# Reading a nanobody interface on an Azospirillum head decoration protein

The target is a head decoration protein from Azospirillum, possibly just one domain of it. Its binding site combines loops, strands and a short stretch of helix, with hydrophobic side chains among charged ones.

Target sequence: MTPASFSSQTSQPLPSLIAGDFPRVTRLVTIASGAGVLPAGAVLGRIAAGGKFTLSAAASSDGSEAVRAVLAEPVDASLSDVVAVVYLSGEFNAGELTFGAGHSAASAADALRDLSIFL

The binder is a 116-residue nanobody (VHH), starting from: QLQLVESGGGLVQAGGSMRLSCAASGTIAELVVGWHRQAPGKQRELVAKILYDHGEYDDSVKGRFTISRDNTKNTVYLQMNSLKVEDTAVYYCAALDLYNDAKIYWGQGTQVTVSS

Predicted structure:
């Protein structure tokens, strides 16, 4: 029996991504065109102009260099904007996260903890 | 503009207990509320956070400190037991609005001094 009675979802969150029961606050966000193919667990930053999200790369200078959220579902934003669910908080298995260039679980942990995203 | 006011700090002997309160000027039901502390010469560090009824704790305080909230009073509490001298710090209440660009509101702090 599926626990989500109103859902049209085809899958549950990956069990290995979730590491604990701290509440996962979710939001729909726009993943910017050109972000490519991103898996669930991708660590995203927010582009200050326009507020779209993309994989957080430490060398970026548009605001997305700061980690902000964890992608909850895989997306392909190669050619168009994609609306997707992100986690704004929660406990995640660091080994199941995907970091952009220049970030790692070790380097991003304090910033994520400040957002109530625990590794 | 949410305002946070801490109270309950003071002097306590090691091994003792103290309860801190953080009163908010508005609703905190959907906010992540937590306690940070800053000892002299050190960086501010997270002590505990609560969202809804789920708390998360720094390893140094697990089993000794308990965070709780009363949404009808817009108040968050930190019960501190088995206090150690290294718990001496200014304790700050903070509220994080995940829906409003991760905006964080800080209190002014309350001093906790644990004497040996």
């Amino acid at each position: 029996m599926t626990p989500a009675s109103f859902s049209s979802q085809t899958s549950q969150p990956l069990p290995s991504l979730i590491a604990g029961d701290f509440p996962r606050v979710t939001r729909l966000v726009t993943i910017a065109s050109g972000a490519g193919v991103l898996p669930a667990g991708a660590v995203l930053g927010r582009i200050a102009a326009g507020g779209k999200f993309t994989l957080s790369a430490a060398a970026s200078s548009d605001g997305s260099e700061a980690v902000r959220a964890v992608l909850a579902e895989p997306v392909d934003a190669s050619l168009s904007d994609v609306v997707a669910v992100v986690y704004l908080s929660g406990e995640f298995n660091a080994g199941e996260l995907t970091f952009g260039a220049g970030h790692s679980a070790a380097s991003a942990a304090d910033a994520l903890r400040d957002l109530s995203i625990f590794l | 503009q949410l305002q946070l006011v801490e109270s309950g700090g003071g002097l306590v002997q090691a091994g003792g207990s103290m309860r801190l309160s953080c009163a908010a000027s508005g609703t905190i039901a959907e906010l992540v509320v937590g306690w940070h502390r800053q000892a002299p010469g050190k960086q501010r560090e997270l002590v505990a956070k609560i969202l809804y009824d789920h708390g998360e704790y720094d390893d140094s305080v697990k089993g000794r400190f308990t965070i709780s909230r009363d949404n009808t009073k817009n108040t968050v509490y930190l019960q501190m037991n088995s206090l150690k001298v290294e718990d001496t710090a200014v304790y700050y209440c903070a509220a994080l609005d995940l829906y409003n660009d991760a905006k964080i509101y800080w209190g002014q702090g309350t001093q906790v001094t644990v004497s040996s």

Numbering is sequential along each chain and follows no antibody scheme. The binder's CDR2 covers the target loop around F22 and P23, its CDR3 lies over target V25 and L88, and both reach the target helix at R113 to L115.

All structures and outcomes here are computed from predicted interfaces, not measured. Each mutant is made from the best binder so far, called the baseline, and compared with it.

## CDR2 and the target's F22 loop

L51R is predicted to be severely damaging. Binder L51 rests against target F22 and P23, a nonpolar surface that suits leucine. The mutant cannot be placed reliably, so its contacts are unknown, but burying a charge there is a plausible cause.

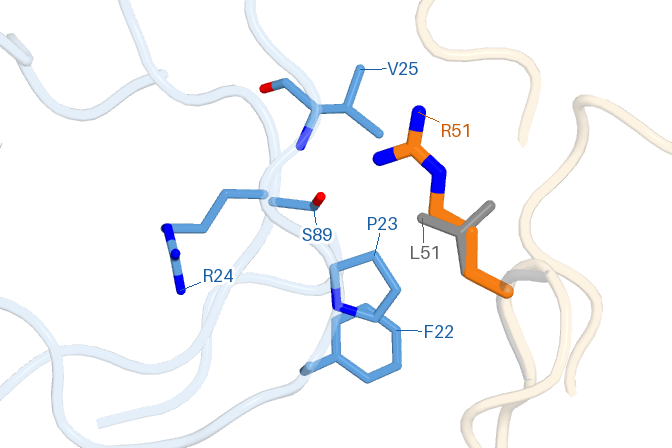
L51R laid onto the baseline pose, with the old side chain in gray, the new one in orange and target residues, including F22, P23 and V25, in blue. The close-ups each come from a single predicted structure, whose polar contacts are dashed; the text follows the consensus of the predictions, so the two can differ.

Combining K49Q with H54Y is also predicted to do severe damage. Binder K49 hydrogen bonds to target S116 and the backbone of R113 and D114, while binder H54 touches target D21 and P23. No dependable pose emerges. A shorter, neutral glutamine may fail to replace lysine at the helix end, but the two mutations cannot be judged separately.

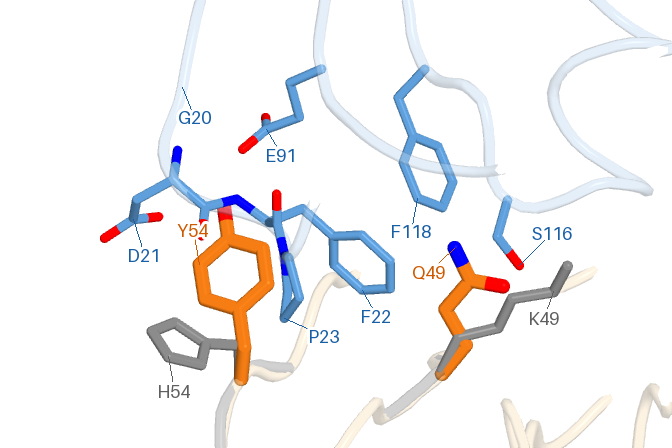
K49Q and H54Y laid onto the baseline pose, near target D21, P23 and S116.

For L51W with Y99G, the predicted effect is damaging. In the baseline, L51 covers target F22 and P23, and Y99 meets target V25 while its backbone hydrogen bonds to target R27. Tryptophan could crowd the loop and glycine could loosen CDR3, though the mutant's placement is too uncertain to tell.

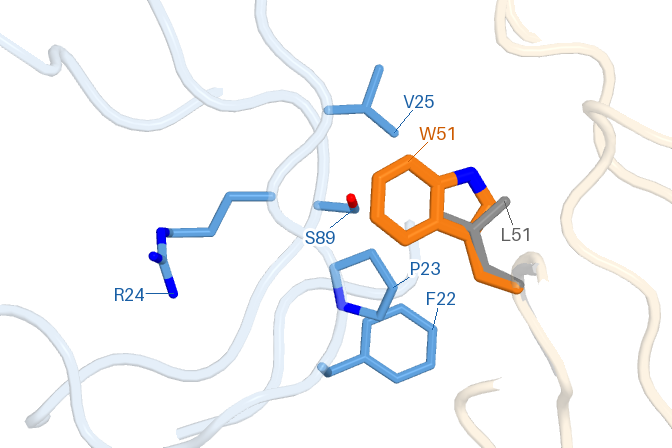
L51W laid onto the baseline pose, beside target F22, P23 and V25.

E56R is predicted to be advantageous and becomes the baseline. Binder E56 lies against target F22 and F118, with its negative charge close to target E91. Arginine keeps the aromatic contacts and forms a salt bridge with E91. Turning repulsion into attraction probably explains the gain, even though binder D58 loses its salt bridge to target R113.

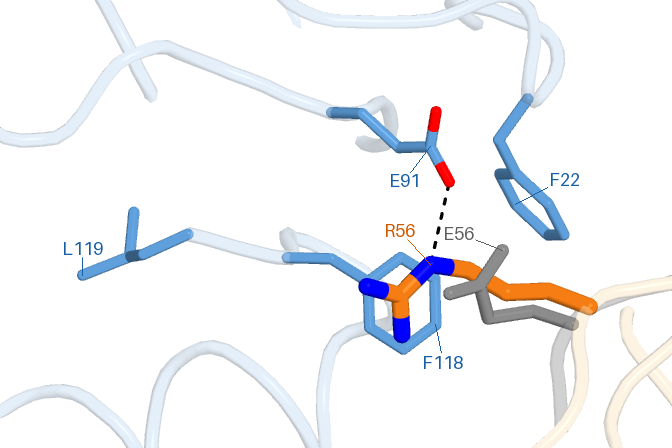
E56R among target F22, E91 and F118.

## CDR3, the helix and the V25 region

The prediction for I104R is advantageous, and it is carried forward. Binder I104 only grazes target D114, whereas arginine hydrogen bonds to that residue's backbone. A long side chain with a polar tip seems to suit this edge of the helix.

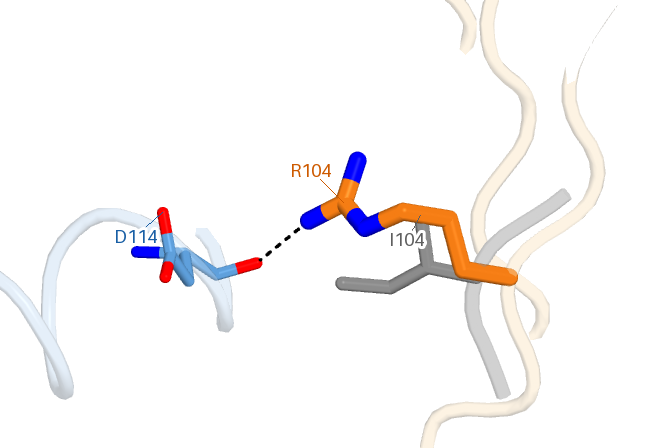
I104R next to target D114.

N100D is predicted to be tolerated, with essentially no change, so the baseline keeps N100. Neither side chain holds a lasting contact with the target, which probably explains why the added charge matters little.

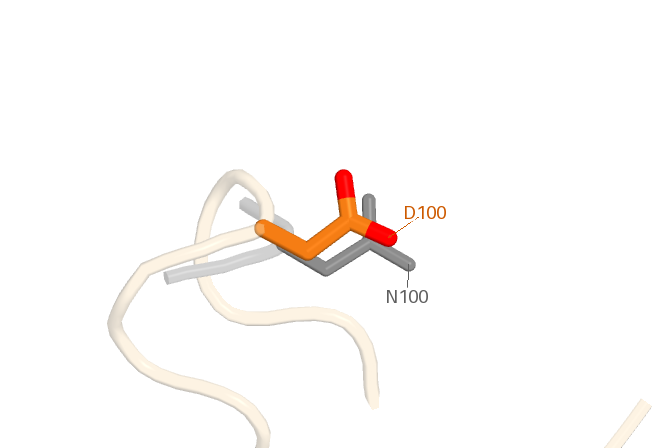
N100D, with no target residue near enough to be drawn.

Together, V32L and Y99A are predicted to be strongly damaging. Binder V32, in CDR1, sits against target S116, and binder Y99 now lies on both V25 and R27 of the target. Leucine adds bulk at one site while alanine removes surface at the other. With no trustworthy pose, either could be responsible.

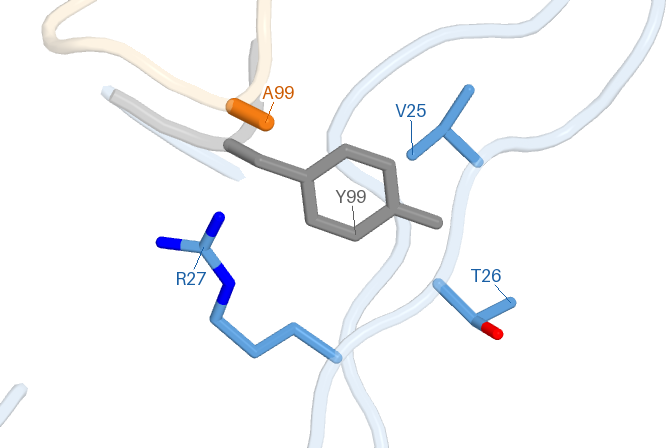
Y99A beside target V25, T26 and R27.

R56S paired with Y99W likewise comes out as highly damaging in the prediction. Serine keeps contact with target F118 but loses F22 and the E91 salt bridge. Tryptophan stays on target V25 but gives up the packing and backbone hydrogen bond with R27. Binder R104 gains a salt bridge to target D114, apparently too little to offset these changes.

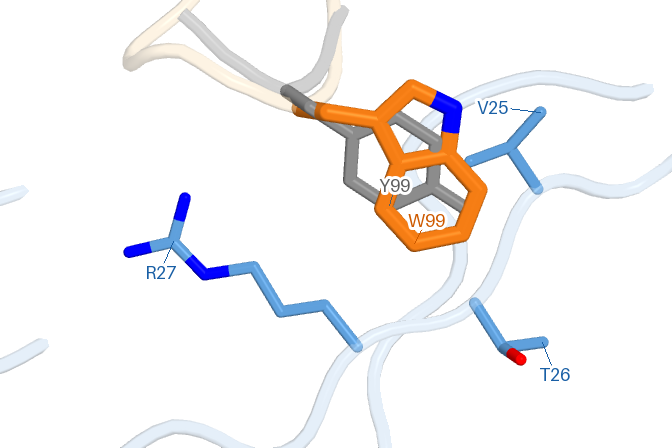
Y99W alongside target V25, T26 and R27.

## Around target P23 and S116

Y52V is predicted to be damaging. Binder Y52 rests on target P23, and aromatic rings often pair well with proline. Valine makes no stable contact, presumably because it is too short. Binder Y99 also stops packing against target R27.

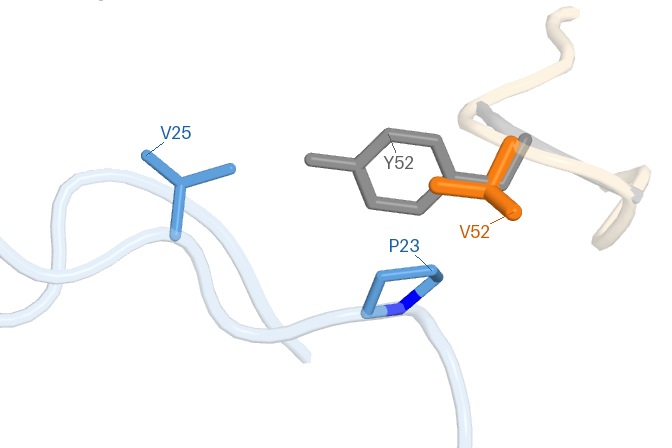
Y52V near target P23 and V25.

Heavy damage is predicted for V32K. Where valine simply touches target S116, lysine also contacts L115 and hydrogen bonds to the backbone of target L88 and L115. Meanwhile, binder K49 loses its bond to the backbone of target R113. The new bonds may not repay the cost of fitting a long, charged side chain so near K49.

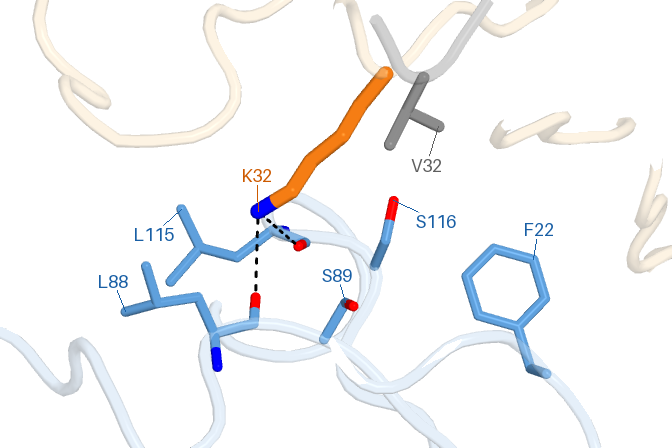
V32K among target L88, L115 and S116.

H54M is tolerated in the prediction, leaving the baseline unchanged. Histidine touches target D21, F22 and P23, and methionine keeps D21 and P23. Binder R56 and R104 gain salt bridges to target D21 and D114 respectively, while binder Y99 loses its hold on target R27. These changes may roughly cancel.

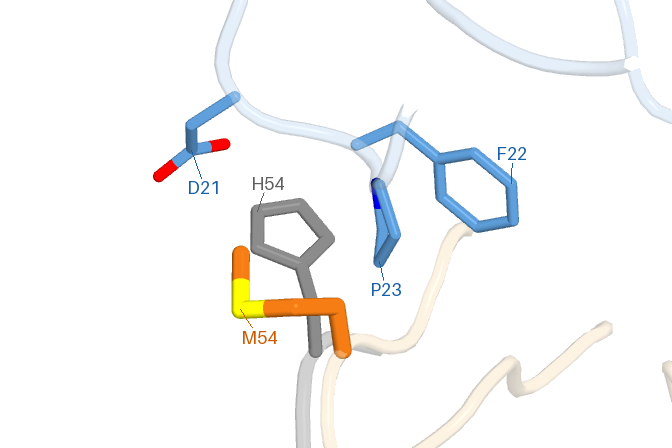
H54M beside target D21, F22 and P23.

K49R with A102T is predicted to be damaging. Arginine retains the hydrogen bonds to target S116 and the R113 backbone but loses the one to the D114 backbone. Threonine settles against target L115, which alanine hardly reaches. Lysine's compact tip may fit the helix end better, although a cost from T102 cannot be excluded.

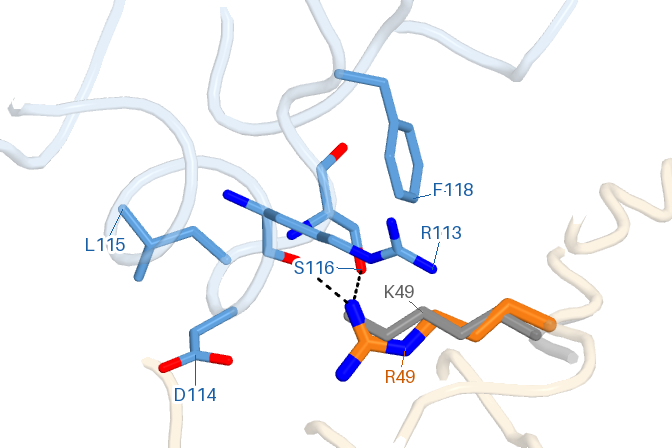
K49R near target R113, D114 and S116.

H54I with Y99Q is predicted to be advantageous, and both join the baseline. Isoleucine leaves target D21 but stays on the nonpolar F22 and P23. Glutamine keeps target V25 and loses the contacts with R27. Binder R56 gains a salt bridge to target D21, as does binder R104 to target D114. H54M shows much the same exchange without a benefit, so the contacts do not fully explain this gain, and neither mutation can take sole credit.

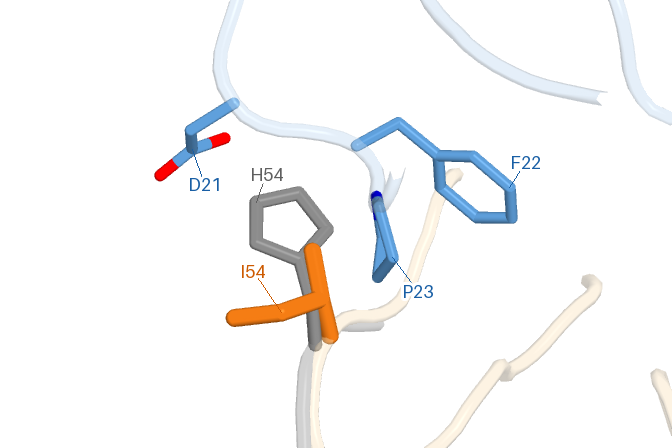
H54I beside target D21, F22 and P23.

## The L88 and L115 patch and its surroundings

For L98Y, the predicted outcome is severely damaging. Binder L98 fits against target V25 and L88. Tyrosine keeps both, adds target S89 and hydrogen bonds to the target L115 backbone, while its own backbone bonds to target R27. These added contacts do not explain the loss, though the larger ring may strain a patch that suits leucine.

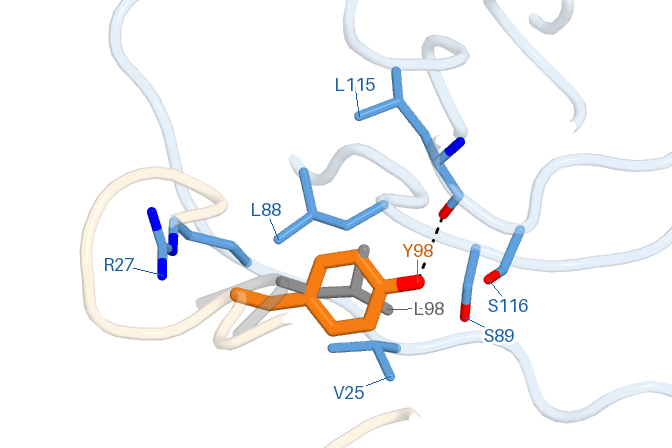
L98Y, with the old binder laid onto the new pose, near target V25, R27, L88 and L115.

V32L combined with A102E is predicted to be very damaging. Leucine still touches target S116. Unlike alanine, which just brushes target L115, glutamate forms a salt bridge with target R68. However, binder D101 loses its own bridge to R68, and binder L96 comes off target L115. The new acid may merely displace an existing partner, and a backbone hydrogen bond gained from binder Q99 to target R27 does not rescue the pair.

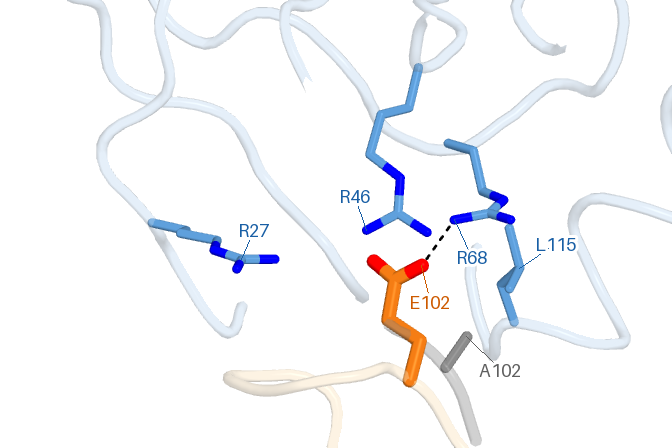
A102E among target R46, R68 and L115.

Pairing V32L with R104Y is predicted to be damaging. The nanobody adopts a different pose, in which binder position 32 moves from target S116 to E73, and position 104 trades its salt bridge with target D114 for contact with P74. This suggests that the original arrangement is less favorable, without showing which mutation is responsible.

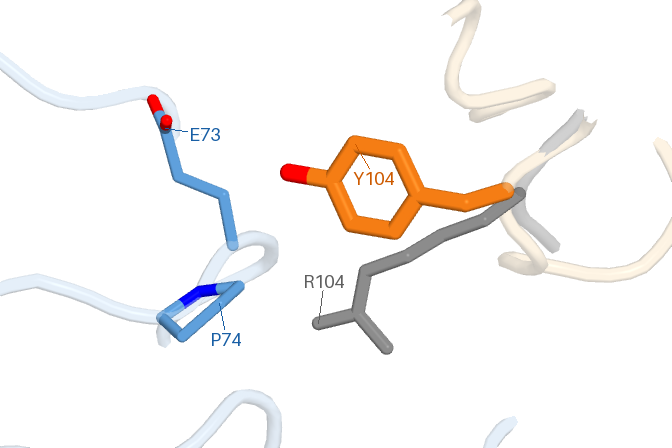
R104Y, with the old binder laid onto the new pose, near target E73 and P74.

I54Y is predicted to be tolerated, with no real change, so I54 stays. Tyrosine touches target D21 and P23 in place of F22 and P23. The salt bridges from binder R56 to target D21 and from binder R104 to target D114 disappear, which cautions against treating them as essential.

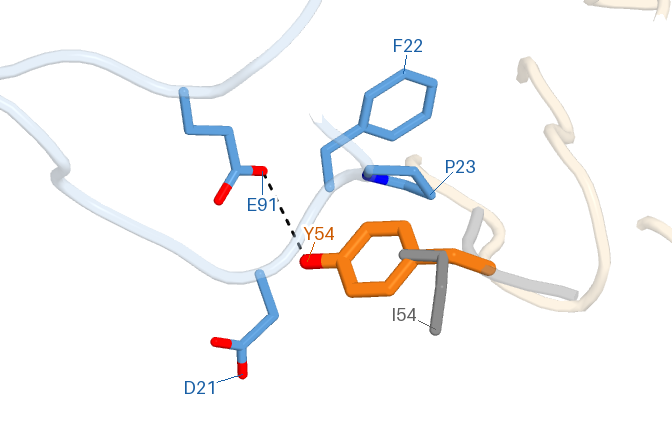
I54Y near target D21, F22, P23 and E91.

## What this target wants from a binder

The best design carries H54I, E56R, Y99Q and I104R. It is predicted to be far better than the start, with moderate confidence in its modelled interface.

Final sequence: QLQLVESGGGLVQAGGSMRLSCAASGTIAELVVGWHRQAPGKQRELVAKILYDIGRYDDSVKGRFTISRDNTKNTVYLQMNSLKVEDTAVYYCAALDLQNDAKRYWGQGTQVTVSS

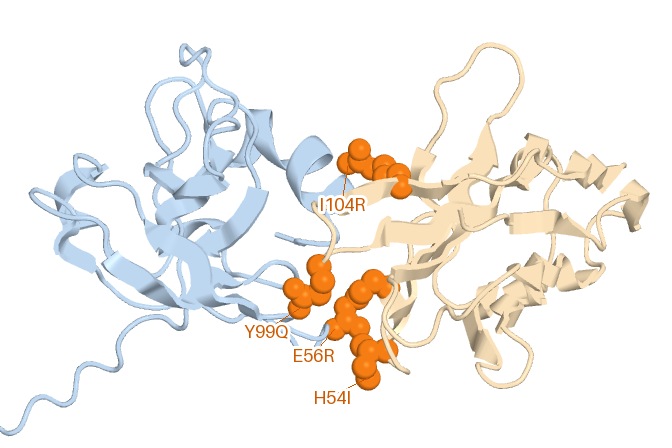
The whole final complex, with the target in pale blue, the binder in pale orange and the side chains that differ from the start as orange spheres.

The predictions favor a closely fitted nonpolar center. On the binder, that means leucine at 51 for target F22 and P23, an aromatic ring at 52 for P23, leucine at 98 for V25 and L88, and a compact valine at 32 for S116. Binder L96 and framework L46 add contacts with target L115 and R113 respectively.

Around that center, they favor polar groups matched to the target. Binder R56, facing target E91 and D21, and binder R104, facing target D114, each help as single mutations. Binder K49 hydrogen bonds to the helix end and appears worth keeping, although it is only changed in pairs. Binder D101 pairs with target R46 and R68 but is never tested directly.

Binder positions 54 and 100 look more forgiving: 54 accepts histidine, methionine, isoleucine or tyrosine, and 100 accepts aspartate. Position 99 can meet target V25 with tyrosine or, alongside I54, glutamine.

The predictions argue against long, positively charged side chains at binder positions 32 and 51, tyrosine at 98, a short side chain at 52 and an acid facing target E91. They also discourage leucine at 32, though it never appears alone. As V32K and L98Y show, extra contacts need not improve predicted binding, so check what a new side chain may crowd or displace.